Substitutions in a nanobody designed against a Nitrobacteraceae transcriptional regulator

The target is a transcriptional regulator from Nitrobacteraceae, possibly a single domain of it.

Target sequence: MVMDGKKPNIIERAIELAGGSEAALARATGLSQPLIHKAKNSGRAGPRLALAIHHFSNGKIPASEIRPDLWRRPQDVPPPAKQPEVAA

Starting nanobody (the binder), numbered sequentially along the chain: EVQLVESGGGLVQPGGSLRLSCTTSTSLSNIIRMGWYRQAPGKQRELVASIFGGGATDYADSMKGRFTISRDNARNTVFLEMNNLTTEDTAVYYCNALELKDIWDAYSYWGQGTQVTVSS

Folding the sequences together gives this model.
């Protein structure tokens, strides 16, 4: 029986959405697995991981929810670096 | 809610190539992960490749170097380029999309599948 309805932290949720492993989030974000492991255990992300999660999720996991001290609103988050382009 | 339409399957000889397409009914900006899965007769469905909202890609180990996933955001379309096909690649290929409505509310959608048959 779930007594509290306890939710995973935002980093754990990002891991789930990337494919369920720290390695999957590392591949989705381009960041190191040790950095992700540390963030998972603390429930806190540095600014690079917060931005990467924001961009991997198209802003649906906004950096402003992860680091409200750095970004007040989702629209304050800078756009991602140039994406790979597929010729039509 | 989200509809996925696959195309590009067919019959091909070993060593051949095919390009699969998957077009979504919504903007890819609402989709945080697109993927291709396949299911051969008598086997479980398996991941082939994924592409994330940020553009990063991921491949099952057996597909690396032969298959390429890509996307065209303007056309709401994701592609799977398959090269050096073998009979073991014969399967129904499914497009999958993961829509994230908010941090805790996600939905998974599947296409109807497209048959790829590799036979001499």
């Amino acid at each position: 029986m779930v007594m509290d309805g306890k939710k995973p932290n935002i980093i754990e949720r990002a891991i789930e959405l990337a494919g369920g492993s720290e390695a999957a989030l590392a591949r989705a974000t381009g960041l190191s697995q040790p950095l992700i492991h540390k963030a998972k255990n603390s429930g806190r992300a540095g600014p690079r991981l917060a931005l990467a999660i924001h961009h991997f999720s198209n802003g649906k996991i906004p950096a402003s929810e992860i680091r409200p001290d750095l970004w007040r609103r989702p629209q304050d988050v800078p756009p991602p670096a140039k994406q790979p382009e597929v010729a039509a | 809610e989200v509809q996925l339409v696959e195309s590009g399957g067919g019959l091909v000889q070993p060593g051949g190539s095919l390009r699969l397409s998957c077009t979504t009914s919504t903007s890819l900006s609402n989709i945080i992960r697109m993927g291709w899965y396949r299911q051969a007769p008598g086997k479980q469905r398996e991941l082939v490749a994924s592409i994330f909202g940020g553009g990063a890609t991921d491949y099952a180990d057996s597909m690396k170097g032969r298959f390429t996933i890509s996307r065209d955001n303007a056309r709401n379309t994701v592609f799977l380029e398959m090269n050096n096909l073998t009979t073991e690649d014969t399967a129904v290929y499914y497009c999958n999309a993961l829509e994230l409505k908010d941090i805790w509310d996600a939905y998974s959608y599947w296409g109807q599948g497209t048959q790829v048959t590799v036979s001499s």

All structures and binding effects described here are computed predictions, and none was measured.

Mutant 1 changes Ile31 to Arg in CDR1 and Ile103 to Phe in CDR3, and underperforms the starting design in silico. It has no reliable modelled pose. In the starting design, the backbone of Ile31 hydrogen-bonds to target Asn58, while Ile103 rests against target Ile10, Ile61, Pro62 and Glu65 and makes a backbone hydrogen bond to target Arg13. A rigid ring may fit that site poorly, although either substitution could be responsible.

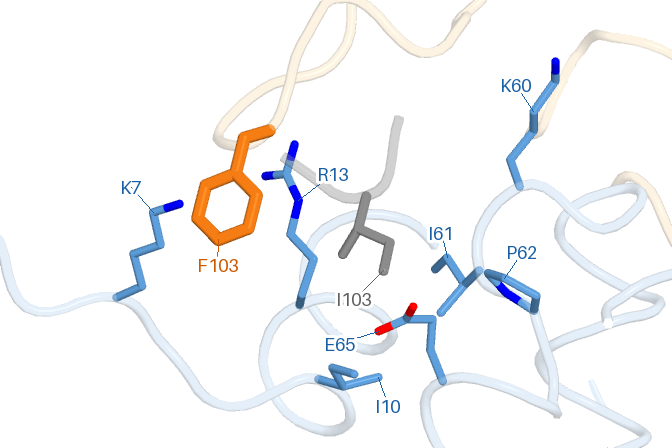
Ile103 to Phe overlaid on the earlier pose near target Ile10, Ile61, Pro62 and Glu65, with the old side chain gray, the new one orange and target residues blue. Only one of the repeated predictions is pictured each time, with dashes for its possible hydrogen bonds; the description keeps to bonds found in a majority of the models.

Mutant 2 changes Ile31 to Met and, in CDR3, Ala106 to Ser, and predicted affinity increases. Ala106 only grazes target Arg13 and Leu17, whereas Ser106 hydrogen-bonds to Arg13, a plausible source of the gain. Met31 has no stable contact. In CDR2, a backbone bond from Gly54 to target Phe56 replaces those from Gly53 to Phe56 and from Gly54 to target His55. Both substitutions are carried forward as the running best.

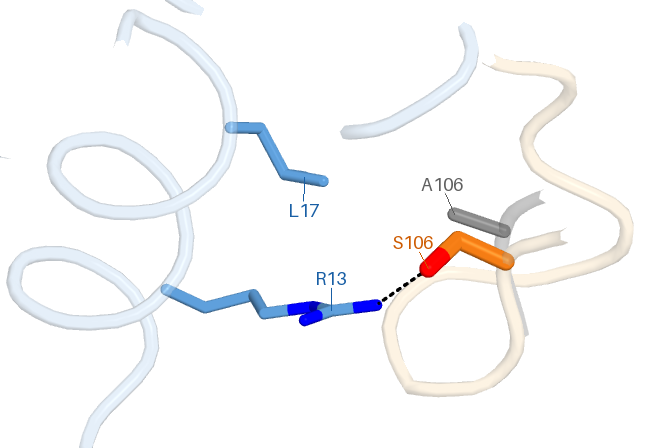
Ala106 to Ser, with target Arg13 and Leu17.

Mutant 3, with Gly53 to Thr and Ala56 to Val in CDR2, underperforms the running best by a wide margin in silico. Gly53 lies lightly against target Phe56 and Asn58, and Ala56 sits on target Ala28. Both replacements branch close to the backbone and may crowd these surfaces, but the mutant cannot be placed with confidence.

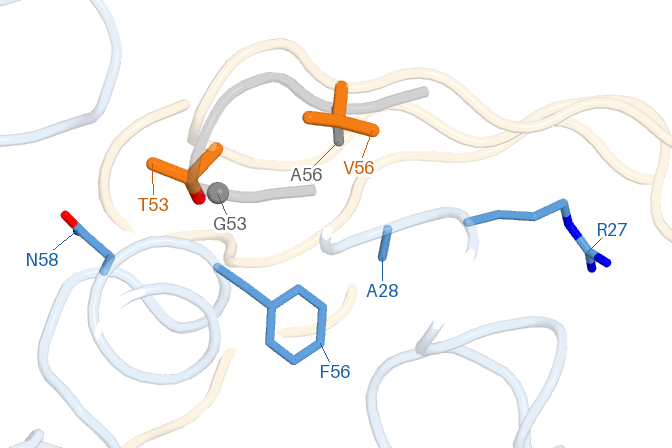
Gly53 to Thr and Ala56 to Val, with target Arg27, Ala28, Phe56 and Asn58.

Mutant 4 combines Phe52 to Ala in CDR2 with Leu100 to Glu and Trp104 to Asp in CDR3. Predicted affinity decreases sharply, and no dependable pose emerges. In the running best, Phe52 covers target Ala18, Ala28 and Phe56, Leu100 meets target Leu17 and Lys60, and Trp104 lies across target Lys7, Pro8, Ile10 and Arg13. The nearby positive charges could attract acids, but apparently not enough to replace so much nonpolar packing.

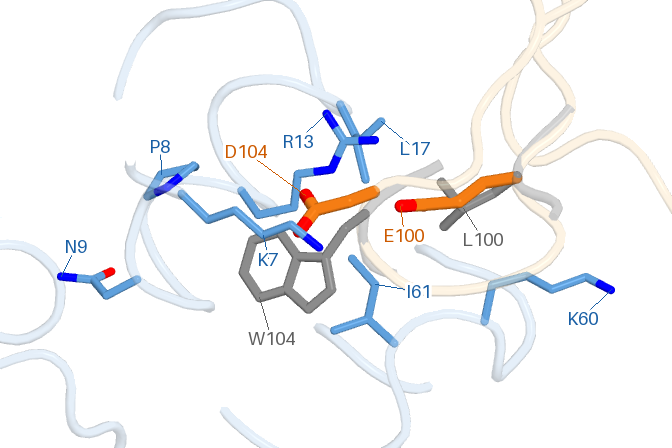
Leu100 to Glu and Trp104 to Asp overlaid on the earlier pose, with target Lys7, Pro8, Arg13, Leu17 and Lys60.

In mutant 5, Ser29 to Arg and Arg33 to Leu in CDR1 accompany Ala56 to Leu, and the design strongly underperforms in silico. Its placement is uncertain. Ser29 had made a backbone hydrogen bond to target Asn58, and Arg33 had bonded to the backbone of target Leu17. A leucine side chain cannot supply that bond, and Leu56 may also be too large for the contact with target Ala28.

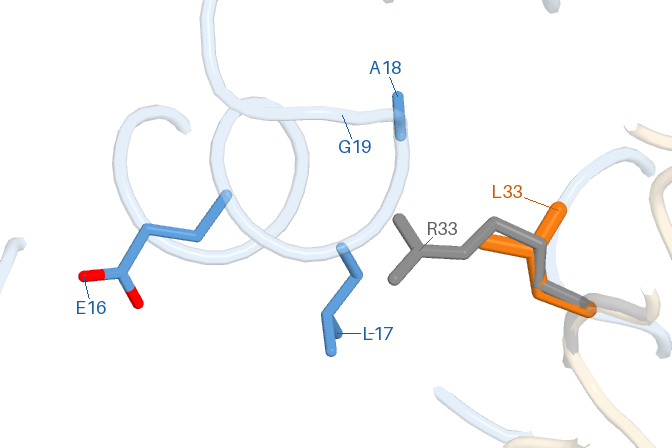
Arg33 to Leu overlaid on the earlier pose, with target Glu16, Leu17, Ala18 and Gly19.

Mutant 6 changes Arg33 to Val and Phe52 to Val, with a large decrease in predicted affinity. No convincing complex is obtained. Valine can neither donate the side-chain hydrogen bond to target Leu17 nor span target Ala18, Ala28 and Phe56 as a ring does, so both losses may contribute.

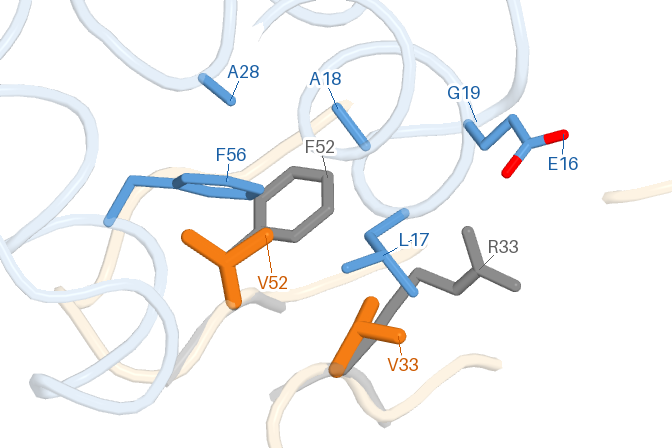
Arg33 to Val and Phe52 to Val overlaid on the earlier pose, with target Leu17, Ala18, Ala28 and Phe56.

Mutant 7 carries Leu98 to Tyr, Ile103 to Phe and Ser106 to Glu, all in CDR3, and underperforms markedly in silico. Its pose is unresolved. Leu98 had only brushed target Leu17, Ile103 had packed against target Ile10, Pro62 and Glu65, and Ser106 had bonded to target Arg13. Glutamate could in principle pair with that arginine, but the larger side chains together may overfill this part of the interface.

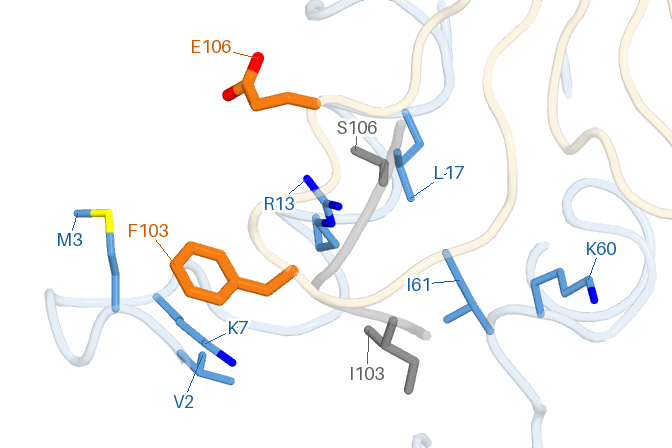
Ile103 to Phe and Ser106 to Glu overlaid on the earlier pose, with target Lys7, Arg13, Leu17, Lys60 and Ile61.

For mutant 8, Gly54 to Asp with Ala56 to Leu, predicted affinity decreases steeply. Again no trustworthy pose results. Gly54 had approached closely enough to bond backbone to backbone with target Phe56, and Ala56 had rested on target Ala28. Added bulk at either position could push CDR2 away from these helical residues.

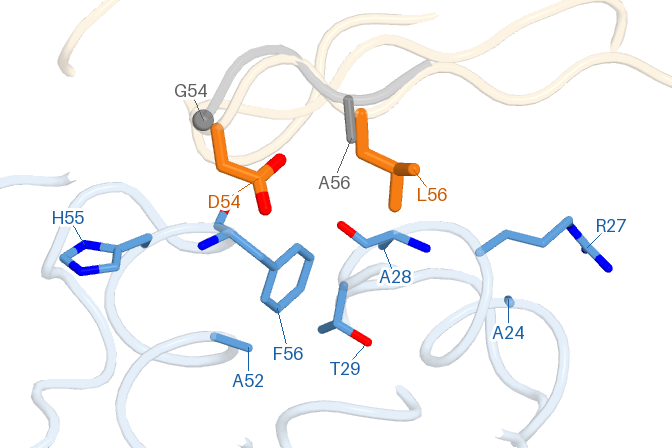
Gly54 to Asp and Ala56 to Leu overlaid on the earlier pose, with target Arg27, Ala28, His55 and Phe56.

Mutant 9 changes Asn30 to Gly in CDR1, and Ala56 to Ser and Asp58 to Tyr in CDR2. It underperforms in silico. Ser56 keeps the contact with target Ala28 and adds a hydrogen bond to its backbone, while Gly30 gives up a faint contact with target Lys60. Tyr58 still lies against target Arg27 but cannot form the salt bridge that Asp58 made, which may outweigh the new bond.

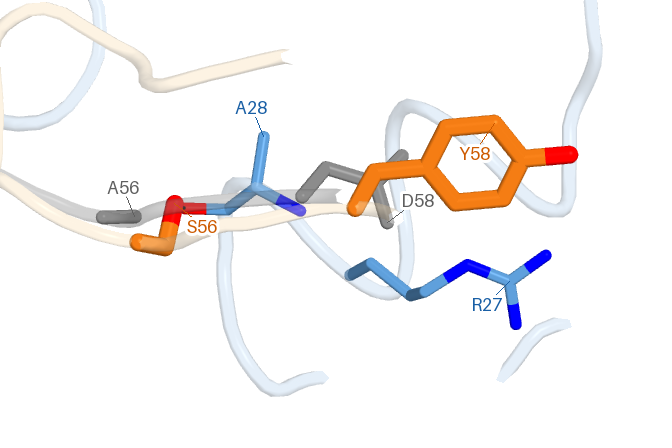
Ala56 to Ser and Asp58 to Tyr, with target Arg27 and Ala28.

With Ser29 to Thr, Phe52 to His and Ala56 to Gly, mutant 10 shows a large decrease in predicted affinity. It has no well-defined pose, so the fate of the Ser29 backbone bond to target Asn58 is unknown. Histidine is more polar than phenylalanine and glycine lacks alanine's methyl group, so both probably weaken the nonpolar packing around target Ala28.

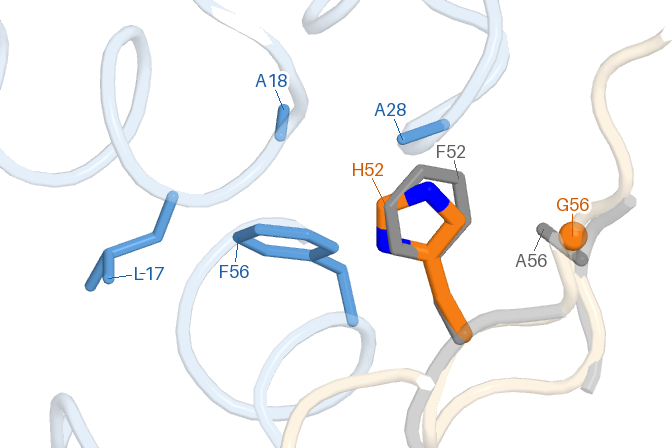
Phe52 to His and Ala56 to Gly overlaid on the earlier pose, with target Ala18, Ala28 and Phe56.

Mutant 11 changes Asn30 to Asp, Met31 back to Ile and, in CDR3, Asp105 to Thr, and outperforms the running best in silico. Positions 30 and 105 remain marginal, near target Lys60 and Arg13 respectively, and Ile31 just reaches target Asn58. The Gly54 bond to target Phe56 and the Ile103 contact with target Ile10 disappear. Asp30 may benefit from the lysine's charge, but the contacts do not explain the gain. This mutant becomes the running best.

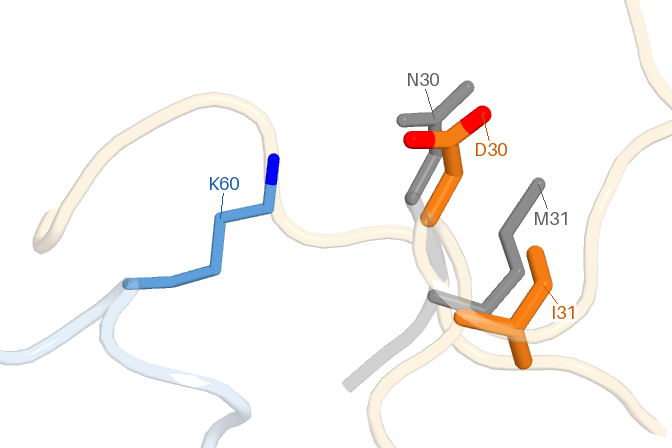
Asn30 to Asp and Met31 to Ile, with target Lys60.

Mutant 12, Phe52 to Leu with Ile103 to Ala, heavily underperforms the new running best in silico. No credible pose is found. Both positions stay nonpolar but shrink, probably leaving gaps where Phe52 covered target Ala18, Ala28 and Phe56 and where Ile103 met target Ile61, Pro62 and Glu65.

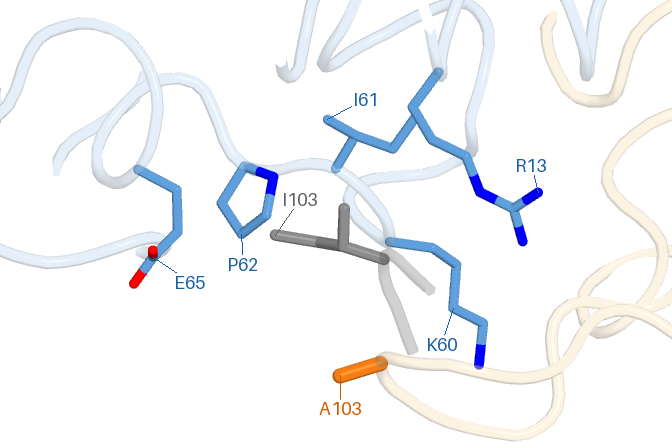
Ile103 to Ala overlaid on the earlier pose, with target Arg13, Ile61, Pro62 and Glu65.

Mutant 13 changes Ile31 to Thr and Asp58 to Gln, and predicted affinity decreases. Thr31 skims target Asn58 much as isoleucine did, and Trp104 gains contact with target Asn9. Neutral Gln58 loses the salt bridge and only grazes target Ala18 and Arg27. Together with mutant 9, this suggests that the negative charge matters, although neither mutant isolates it.

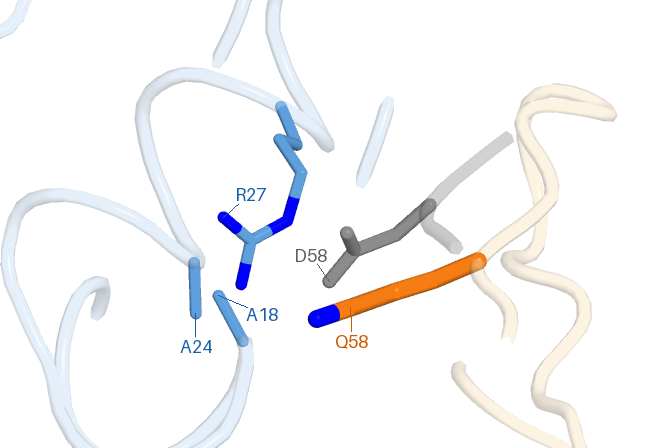
Asp58 to Gln, with target Ala18, Ala24 and Arg27.

In mutant 14, Phe52 to Tyr and Thr105 back to Asp produce a large decrease in predicted affinity. Tyr52 retains the ring's packing and adds a hydrogen bond to the backbone of target Ala18. Position 105 stays peripheral to target Arg13, and Ile103 regains target Ile10. These contacts do not account for the loss. Since earlier running bests contained Asp105, the cost of burying a hydroxyl at position 52 is one possible cause.

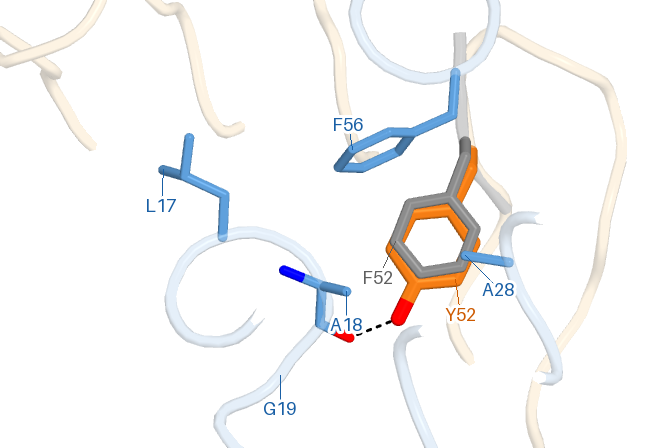
Phe52 to Tyr, with target Ala18, Ala28 and Phe56.

Mutant 15 combines Ser29 to Met and Ile32 to Asp in CDR1 with Gly54 to Leu, and underperforms in silico. The binder shifts. Met29 loses the bond to target Asn58, which Leu54 now leans against, and position 32 trades packing on target Leu17 and Ser57 for a salt bridge with target Lys60. Binder Arg33 gains packing on target Leu17 and Gly19, and binder Tyr37 bonds to the Gly19 backbone. However, Phe52 and Ala56 leave target Ala28 and Trp104 leaves target Pro8, and the new contacts seem not to compensate.

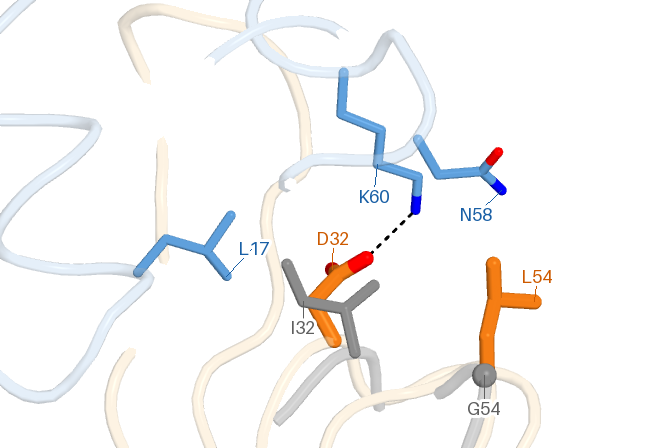
Ile32 to Asp and Gly54 to Leu, with the old binder overlaid on the new pose beside target Leu17, Asn58 and Lys60.

Mutant 16 carries Ser29 to Asn, Arg33 to Gly and Gly53 to Met. Predicted affinity decreases substantially. Asn29 preserves the backbone bond to target Asn58, Met53 adds packing on target Phe56 and Ser57, and Ile103 regains target Ile10. Gly33 loses the hydrogen bond to target Leu17, a likely cause given the other mutants lacking Arg33.

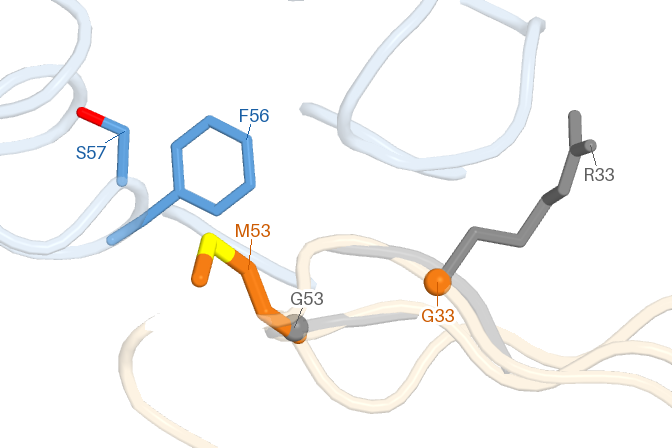
Arg33 to Gly and Gly53 to Met, with the old binder overlaid on the new pose beside target Phe56 and Ser57.

Mutant 17 changes only Gly53 to Tyr and outperforms the running best in silico. Where glycine made glancing contact with target His55, Phe56 and Asn58, tyrosine packs against Asn58 and hydrogen-bonds to it. Ile103 also gains a backbone bond with target Lys60. A ring bearing a polar group appears to suit the asparagine in this target loop, and Tyr53 is carried forward.

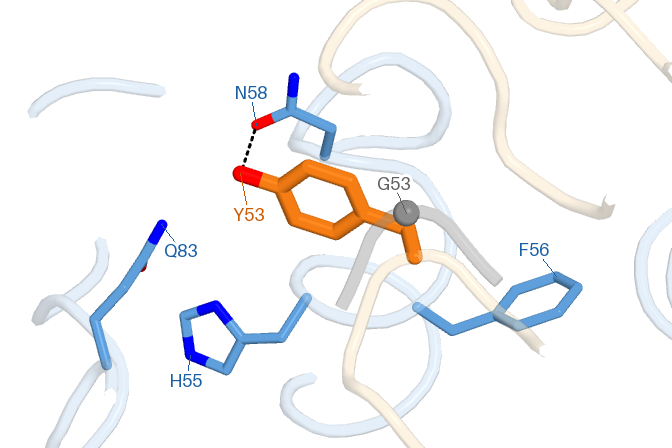
Gly53 to Tyr, with target His55, Phe56, Asn58 and Gln83.

Mutant 18, with Phe52 to Pro and Thr105 to Glu, underperforms severely in silico. Pro52 touches target Phe56 but no longer reaches target Ala18 or Ala28, and Glu105 remains marginal to target Arg13. Ala56 exchanges its packing on Ala28 for a backbone bond, Ile103 loses its bond to target Lys60, and Trp104 loses target Ile10. Removing the aromatic ring probably loosens the wider interface.

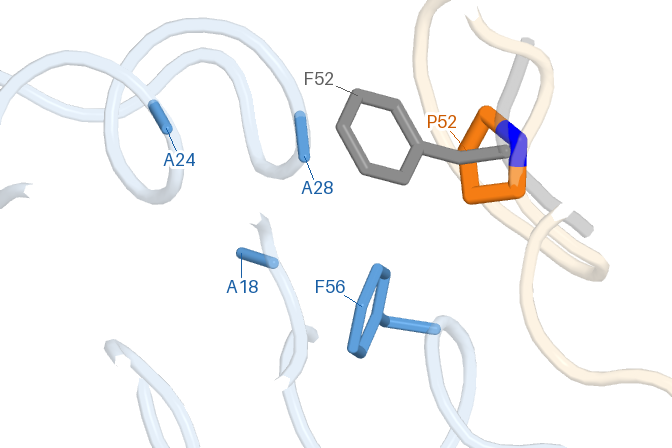
Phe52 to Pro, with target Ala18, Ala24, Ala28 and Phe56.

Mutant 19 changes only Asp102 to Glu in CDR3, and predicted affinity decreases greatly. Both acids make minimal contact with target Lys60, so the contacts offer no explanation. The shorter side chain may help to hold the loop's shape.

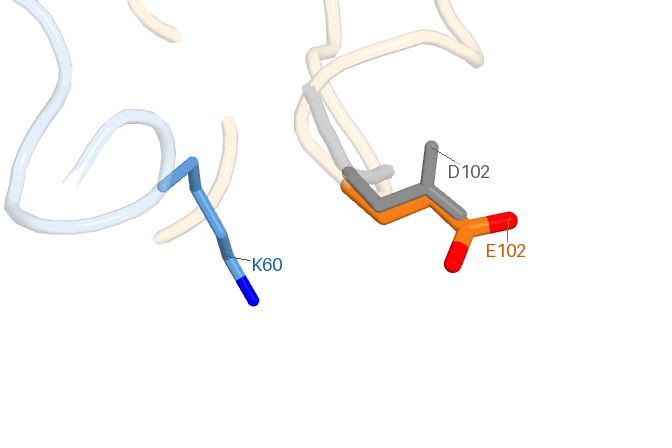
Asp102 to Glu, with target Lys60.

Mutant 17 is the best design overall. It differs from the start by Asn30 to Asp, Gly53 to Tyr, Asp105 to Thr and Ala106 to Ser. It far outperforms the starting design in silico, although confidence in its modelled interface is only moderate.

Final sequence: EVQLVESGGGLVQPGGSLRLSCTTSTSLSDIIRMGWYRQAPGKQRELVASIFYGGATDYADSMKGRFTISRDNARNTVFLEMNNLTTEDTAVYYCNALELKDIWTSYSYWGQGTQVTVSS

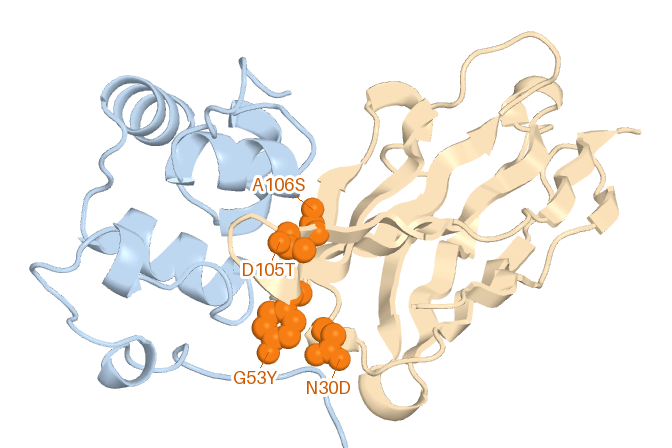
The final complex, with the target pale blue, the binder pale orange and side chains that differ from the start as orange spheres.

Against this target, the predictions favor a nonpolar core with well-placed polar contacts around it. Binder Phe52 supplies a plain aromatic ring over target Ala18, Ala28 and Phe56, with small Ala56 beside it. Binder Ile32, Leu98 and Leu100 surround target Leu17, Ile103 fits against target Ile61 and Pro62, and Trp104 covers target Lys7, Pro8, Ile10 and Arg13. The favored polar contacts run from binder Arg33 to the target Leu17 backbone, Asp58 to target Arg27, Ser106 to target Arg13, and Tyr53 and the Ser29 backbone to target Asn58.

The predictions disfavor replacing Phe52, Arg33 or Ile103, enlarging Gly54 or Ala56, neutralizing Asp58, lengthening Asp102, and trading nonpolar packing for charge. Only the preferences for Tyr53 and Asp102 rest on single substitutions, and the others are inferred from combinations.